# Shaping a minibinder against a copper(I)-binding protein

The target is a copper(I)-binding protein from Alphaproteobacteria: MKTLIKATVATFLLATAAQAHDYTKEGIAVGHPMAFETAKNANVGGGYMTIANTSDNADKLLEIRADDIPRVELHLSQTDENGVARMIKQEGVDIPAGETVMFQPGGLHVMFMELGGDPFELGEKIKATLVFEKAGEIAVEFNVEERSSNGHGEMDHGKMDHSNMKKSD

The starting design is a 64-residue minibinder: QSLEDYQELVDMFWDELKEIAKEAKDKSEEEQIKELKDFFKEFGLNIDSKLFYKELIKRIKKAQ

Predicted structure:
Amino acid sequence: MKTLIKATVATFLLATAAQAHDYTKEGIAVGHPMAFETAKNANVGGGYMTIANTSDNADKLLEIRADDIPRVELHLSQTDENGVARMIKQEGVDIPAGETVMFQPGGLHVMFMELGGDPFELGEKIKATLVFEKAGEIAVEFNVEERSSNGHGEMDHGKMDHSNMKKSD
Amino acid sequence: QSLEDYQELVDMFWDELKEIAKEAKDKSEEEQIKELKDFFKEFGLNIDSKLFYKELIKRIKKAQ
């Protein structure tokens, strides 16, 4: 049973890598890292992902480094008691054992800053390294997807790479 | 809610906000507001104050 369990875990990890890039290390799995396309002279871009922790130990996302991007920050968007929208820089993001943390509009997101006039273009891949306190470094690619007029576009996902992103069919 | 309520966000996104408004300069004020609002939504910021956007557009035009 123990040998079979180890083989099963390795098999699931390999299957994940074959379908969505292997963004798994030490029980941390990063899902659907994406960024919206930006305007030509934009200096900031936003990114989203999920982070699952299947280990027995809590972990923490400490920072993200991205190739050729001088500053990457973690932010929480929220509305205060007066109805004012706020962004609060996070020094790290806790990933509790057995939980999945979602980056999504109205919550956590990645800020890619100081782009220096090098925009995010549709179909581009942004190479980055997520740094976890326990799992260490995980190399990922944020896929640049179509900008949505609603600020969040699942339809834009399907429009650009629909056949490759839907696994349930 | 006014520009002053959102000054930290405006400072953070100043270069992006200027570029959006510049690219939309030939559009109606309502269309310019929509594009600025859509930008904030990409970061999960729902800002509906028309006063804020009017003041923001005015400041951007003054800085152009």

The site spans several target strands and their loops. On binder helix 1, Y6 lies against target V84 and A85, while F13 covers a hydrophobic patch of target V44, M87 and M111. On helix 2, E42 meets target F36 and R147, and F43 rests on target G45, G46 and M111. In the following loop, L45 and I47 touch target A85.

All structures and effects on binding here are computed predictions, not measurements. Each trial alters the best design so far, called the template. Residues are the binder's unless marked as the target's.

## The two helices and the adjoining loop

Are Y6I, D38E and K41E predicted to improve on the starting design? No, they are a large step backward, and no reliable pose emerges. Y6 rests on target V84 and A85 and hydrogen-bonds to the latter's backbone, whereas D38 and K41 only graze the target. Isoleucine has neither ring nor hydroxyl, making Y6I the likeliest culprit, though it is not tested alone.

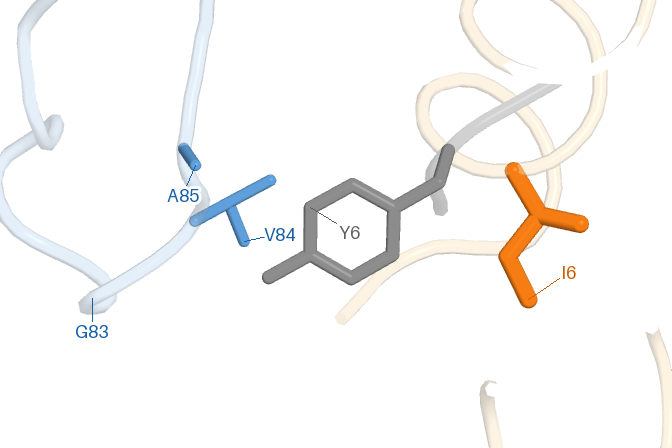
Y6I laid onto the template's pose near target G83, V84 and A85, with the old side chain gray, the new one orange and target residues blue. In every panel, a dashed line is a polar contact in that particular model; the text goes by what most predictions agree on, which may be fewer bonds.

What do K34Y and G44M do to predicted affinity? They lower it sharply, leaving the binder's placement uncertain. K34 only brushes target S149, and loop residue G44 sits close to target Y48, S77, P105 and G106. Methionine may crowd that corner or strain a turn that suits glycine.

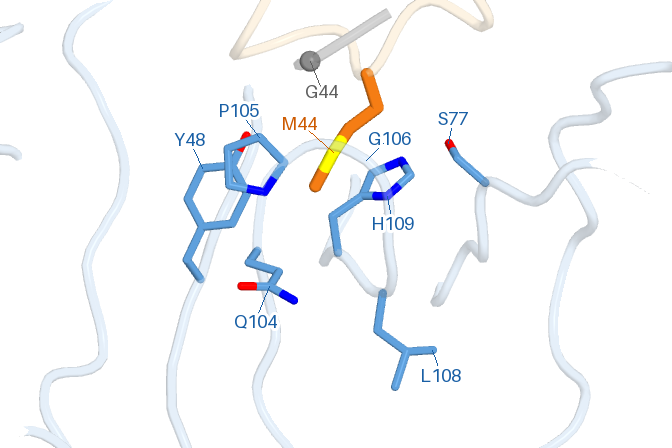
G44M near target Y48, S77, P105 and G106.

With D15H and E16V, would the binder be expected to hold on more firmly? No, less firmly. H15 makes fuller contact with target N43, but V16 keeps only target A42, losing glutamate's packing on target V44 and its hydrogen bond to the target N43 backbone. Valine's side chain cannot hydrogen-bond, which may outweigh anything histidine adds.

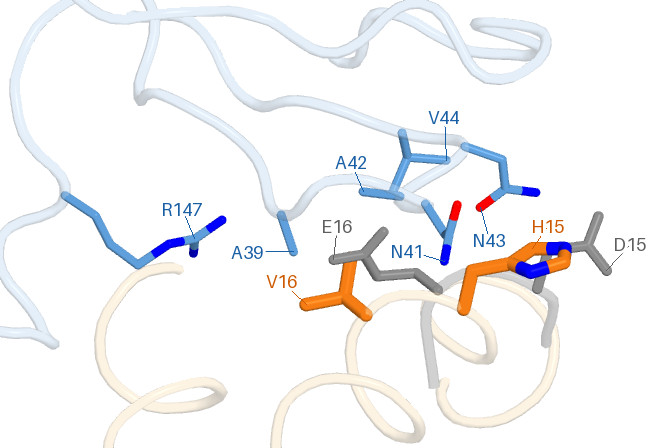
E16V and D15H beside target A42, N43 and V44.

Imagine the template with Y6W, M12W and N46Y: how would its computed affinity compare? It is far lower, with no dependable pose. Y6 already fits against target V84 and A85, and M12 against target H75, M87 and M111, while N46 skims target A85. All the replacements are bulkier, so crowding is plausible.

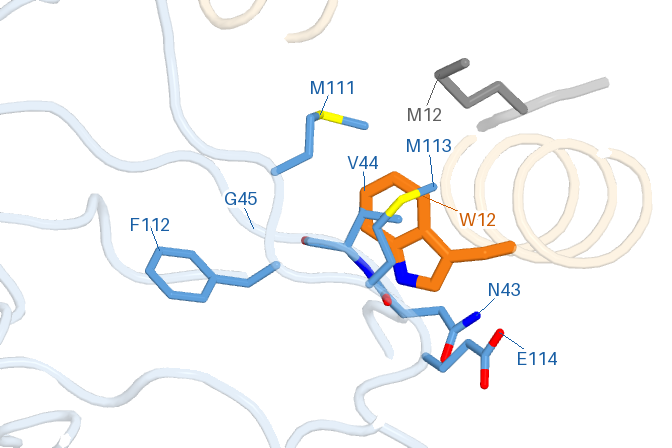
M12W laid onto the template's pose near target V44, M111 and M113.

What happens to predicted affinity with E42G and N46E? It holds about steady, and the template stays. G42 gives up packing on target F36 and R147, the salt bridge to that arginine and a backbone hydrogen bond to target Y48, though its backbone now bonds to target R147. Position 46 still only grazes target A85. The salt bridge therefore looks dispensable.

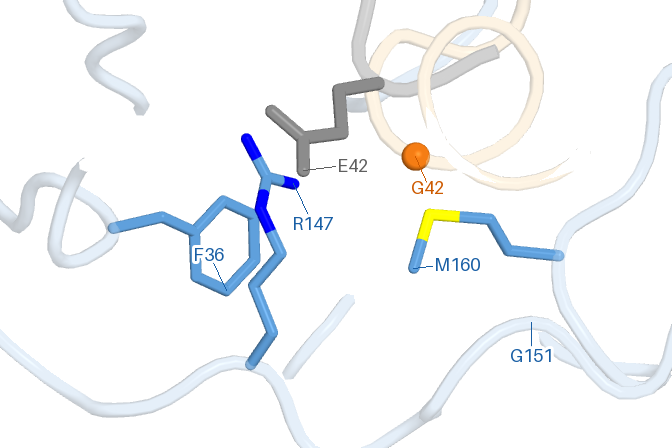
E42G near target F36 and R147.

Do F13L and E16K make a better binder in the prediction? No, a much worse one, without a credible pose. Leucine may cover target V44, M87 and M111 less fully than the phenylalanine ring. Lysine reverses the charge at position 16 and cannot accept a hydrogen bond from the target N43 backbone. Either change could be responsible.

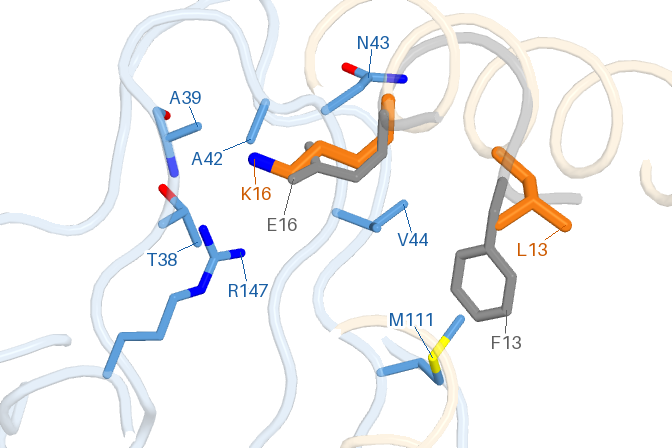
F13L and E16K laid onto the template's pose near target N43, V44 and M111.

## Positions 12, 16 and 42 and their surroundings

How do M12I and E42Y affect modelled affinity? They raise it, and this variant becomes the template. Y42 spreads over target F36, T38, G45, G46 and R147 and hydrogen-bonds to the backbone of target F36 and G46. I12 keeps only target M87.

Elsewhere, E23 bonds to target N41 and F43 reaches target V44 and M87, while L9's packing and F43's backbone bond to target S77 lapse. Glycines leave a strand exposed to a flat ring, so tyrosine plausibly helps, but its share cannot be separated from isoleucine's.

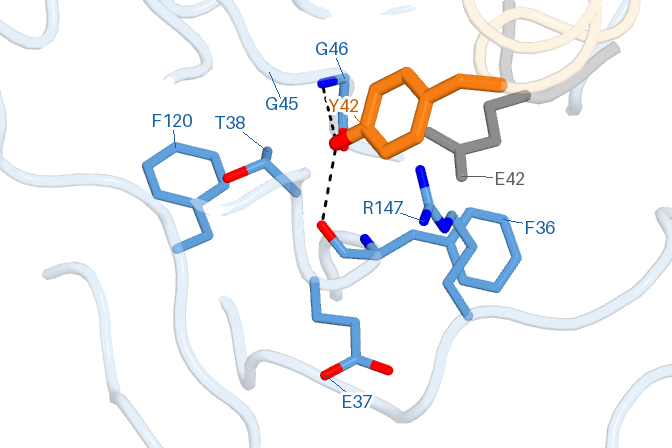
E42Y among target F36, T38, G45, G46 and R147.

Would I12V and E16M tighten the new template's predicted grip? No, they loosen it greatly. The shorter V12 scarcely reaches target M87, which I12 packs against. M16 lies on target A42 and N43 instead of target V44. Lost hydrophobic contact and a nonpolar side chain beside exposed backbone may both contribute.

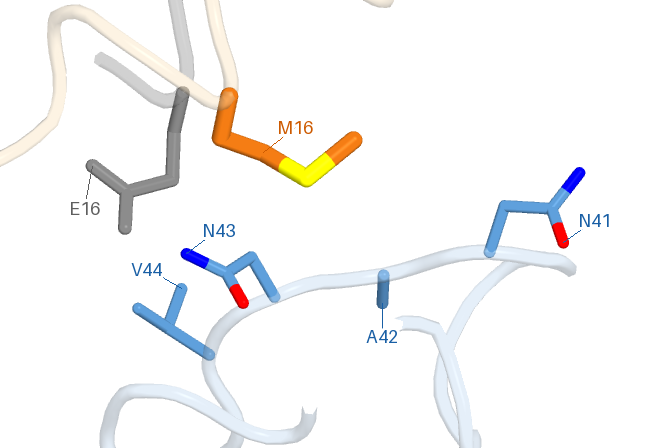
E16M beside target N41, A42, N43 and V44.

Suppose only F39H and L45A are changed: where does expected affinity land? Far below the template's. F39 packs against target V44 and L45 against target A85, and both replacements barely reach those partners. I47 also loses target A85, and F43 its backbone bond to target G106. Thinner hydrophobic packing is a likely cause, despite new contacts from L9 and K41.

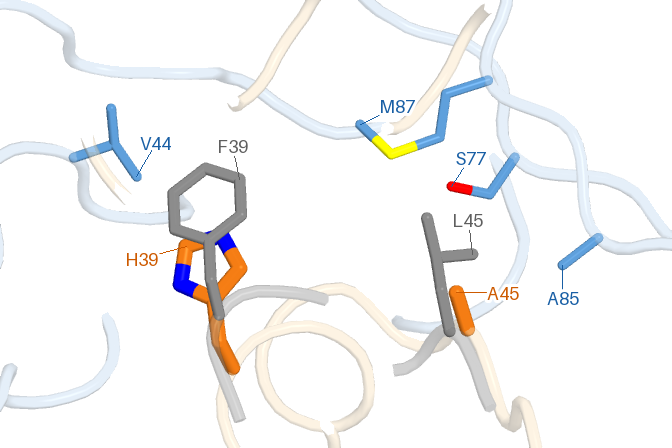
L45A and F39H near target V44, S77, A85 and M87.

What do D5P, E16D and E23K do to computed affinity? They lower it. P5 gains packing on target V84, and D16 hydrogen-bonds to the backbone of target N43 and V44. However, K23 loses the bond to target N41, Q1 lets go of target N82 and V84, and F43 leaves target M87. Proline may disturb the start of helix 1, so aspartate need not be at fault.

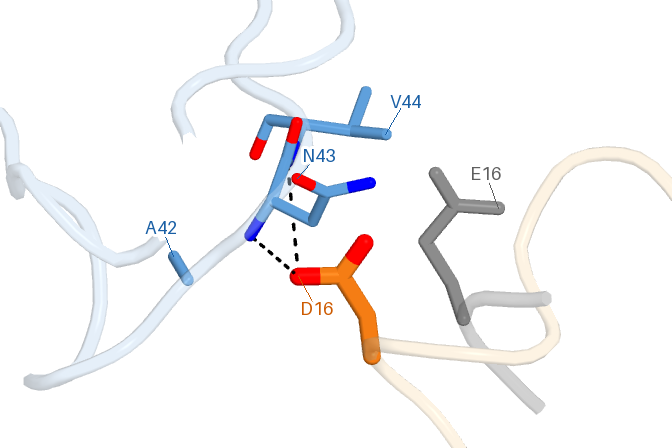
E16D beside target A42, N43 and V44.

Is a variant with I12L and Y42Q predicted to beat the template? No, it falls far behind. L12 still meets target M87, but Q42 packs only on target R147, with a backbone bond to target Y48 replacing tyrosine's hydrogen bonds. F39 and F43 both lose target V44. Removing the broad ring may loosen helix 2 in this template.

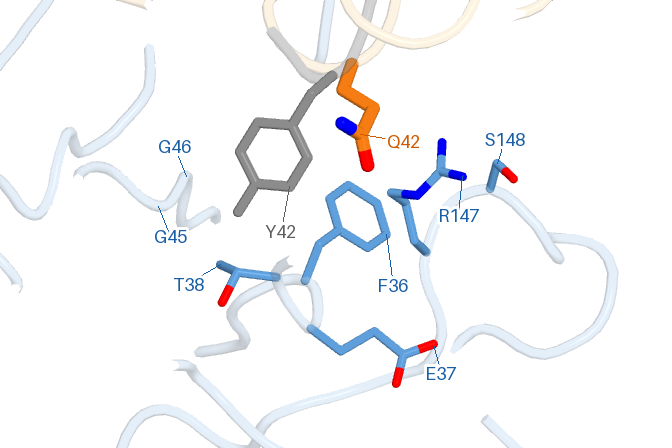
Y42Q near target F36, T38, G45, G46 and R147.

Which way do Y42N and G44A move predicted affinity? Down. N42 retains target F36 and R147 but not tyrosine's wider reach. As the pose shifts, A44 packs on target Y48, P105 and G106 and makes backbone hydrogen bonds there, while F39 loses target V44 and F43 loses target M87. The loop's new contacts apparently fail to repay these losses.

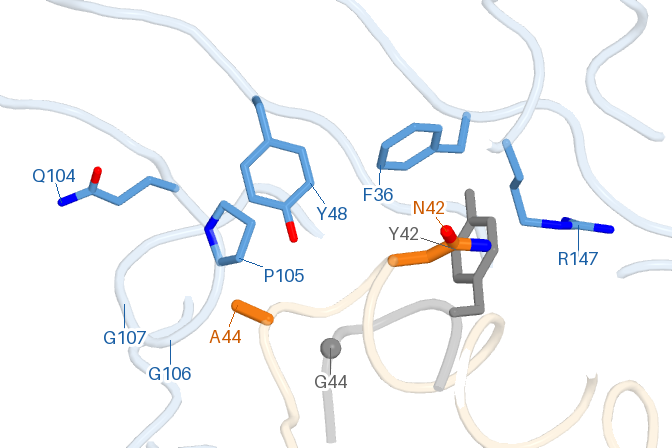
Y42N and G44A near target F36, Y48, P105, G106 and R147.

Given L9I and Y42Q, would the modelled binder hold more tightly? No, far less tightly. I9 packs on target A85 and R86, where leucine only brushes target A85 and M87, but Q42 again packs only on target R147. The binder shifts, and F43 loses target M87 and its backbone bond to target G106. Both glutamine variants fare badly, which casts suspicion on Y42Q without isolating it.

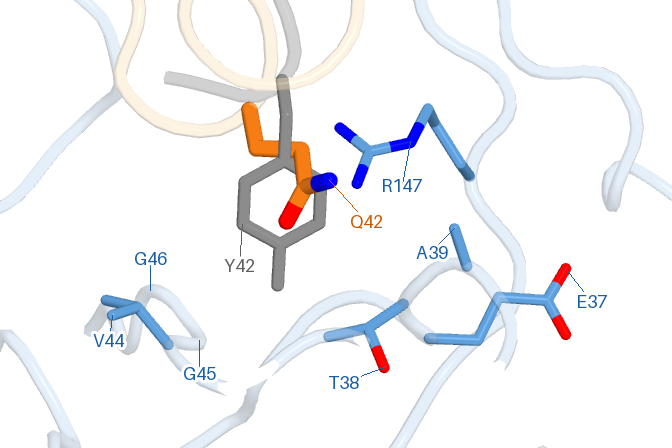
Y42Q near target T38, V44, G45, G46 and R147.

Picture the template with E16N, Y42E and D48N: how does its predicted affinity compare? It is higher, and all three substitutions carry forward. Where E16 only packs on target V44, N16 rests on target A42 and hydrogen-bonds to the backbone of target N43 and V44. A short amide that both donates and accepts hydrogen bonds seems well suited there.

The restored E42 packs on target F36 and R147, and its backbone bonds to target Y48, so tyrosine is not essential. Position 48 makes no lasting contact either way. The pose shifts, bringing L9 onto target M87 and D15 onto target N43 while F39 leaves target V44. No single substitution can claim the gain.

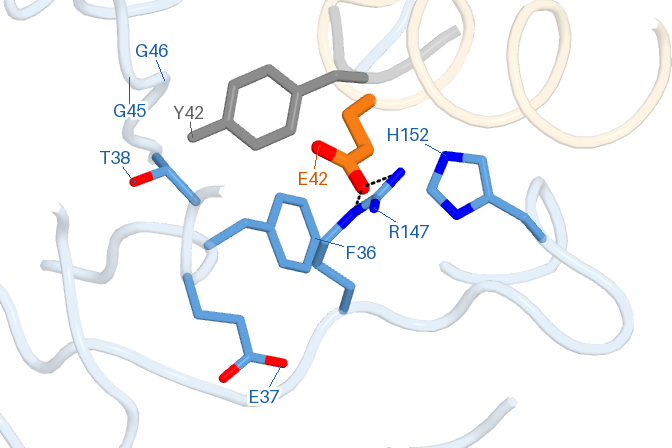
Y42E near target F36, T38, G45, G46 and R147.

## Helix 2 and the link between the helices

What is the computed effect of D26G and F39H on affinity? A steep drop, with no trustworthy pose. Neither D26 nor F39 touches the target steadily in this template, so the contacts do not explain the result.

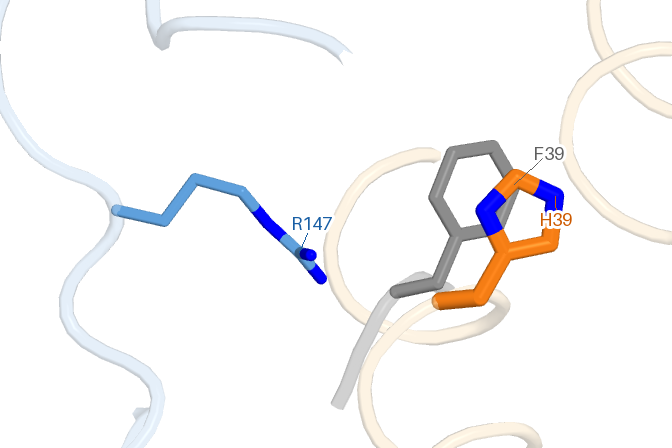
F39H laid onto the template's pose near target R147.

Are E23L and F43S expected to improve binding? No, they set it far back, and the binder finds no convincing placement. E23 only skims target A39, but F43 covers target V44, G45, G46 and M111. Small, polar serine cannot fill that space, making loss of the ring the more probable cause.

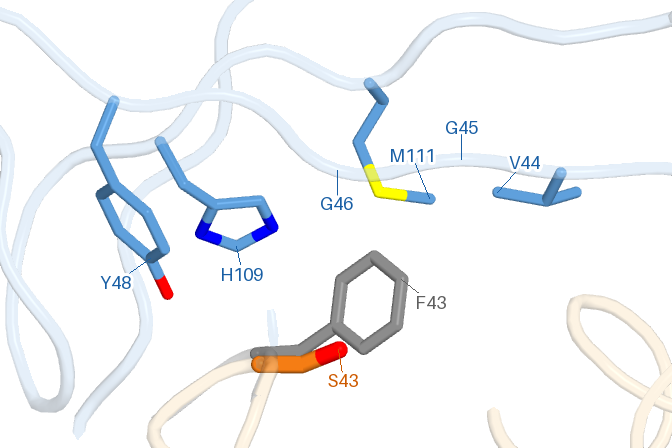
F43S laid onto the template's pose near target V44, G45, G46 and M111.

What do A21L, D26G and F39H do to predicted affinity? They raise it, giving a new template. None of these positions contacts the target steadily before or after, although D38 now packs on target S149. Since D26G and F39H fare so poorly on the same template without it, A21L makes the difference in this combination. Leucine may improve packing between the helices, but the interface contacts cannot confirm that.

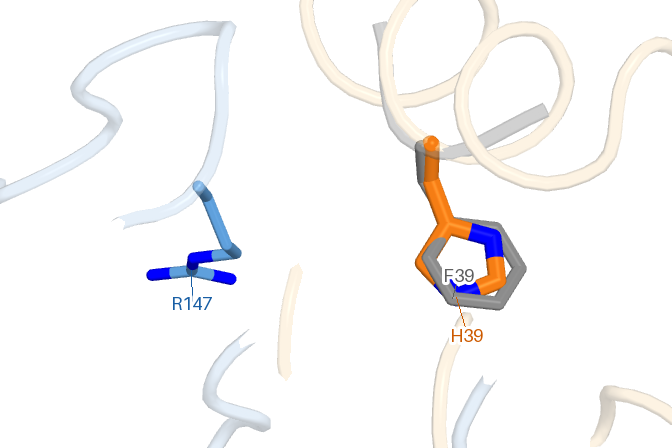
F39H near target R147.

## The whole interface

That variant is the best design overall: QSLEDYQELVDIFWDNLKEILKEAKGKSEEEQIKELKDHFKEFGLNINSKLFYKELIKRIKKAQ

It carries M12I, E16N, A21L, D26G, F39H and D48N. It is predicted to bind far better than the start, with a confidently modelled interface.

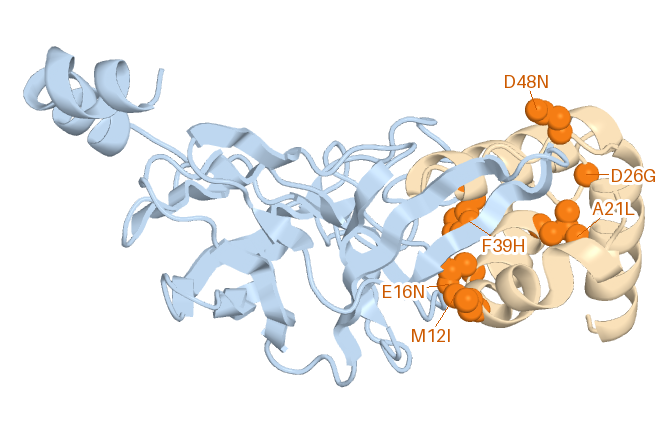
The final complex, with the target pale blue, the binder pale orange and side chains that differ from the start as orange spheres.

The predictions favor an aromatic center, with F13 on target V44, M87 and M111 and F43 over target G45, G46 and M111. Beside it, Y6, L9, L45 and I47 supply hydrophobic cover along target V84 to M87, and Y6 adds a hydrogen bond to the target's backbone.

At the edge, they favor polar partners for target N41 to V44, namely E19 and the short amide of N16. Position 42, facing target F36 and R147, accommodates glutamate or tyrosine depending on the other residues, and needs no salt bridge. Away from the interface, G26 and H39 are favored only in the company of L21.

Because the substitutions come in groups, the cautions are inferences. The predictions disfavor variants that shrink F13, F43 or L45, replace Y6, enlarge G44, put valine, methionine or lysine at position 16, or put glutamine or asparagine at position 42.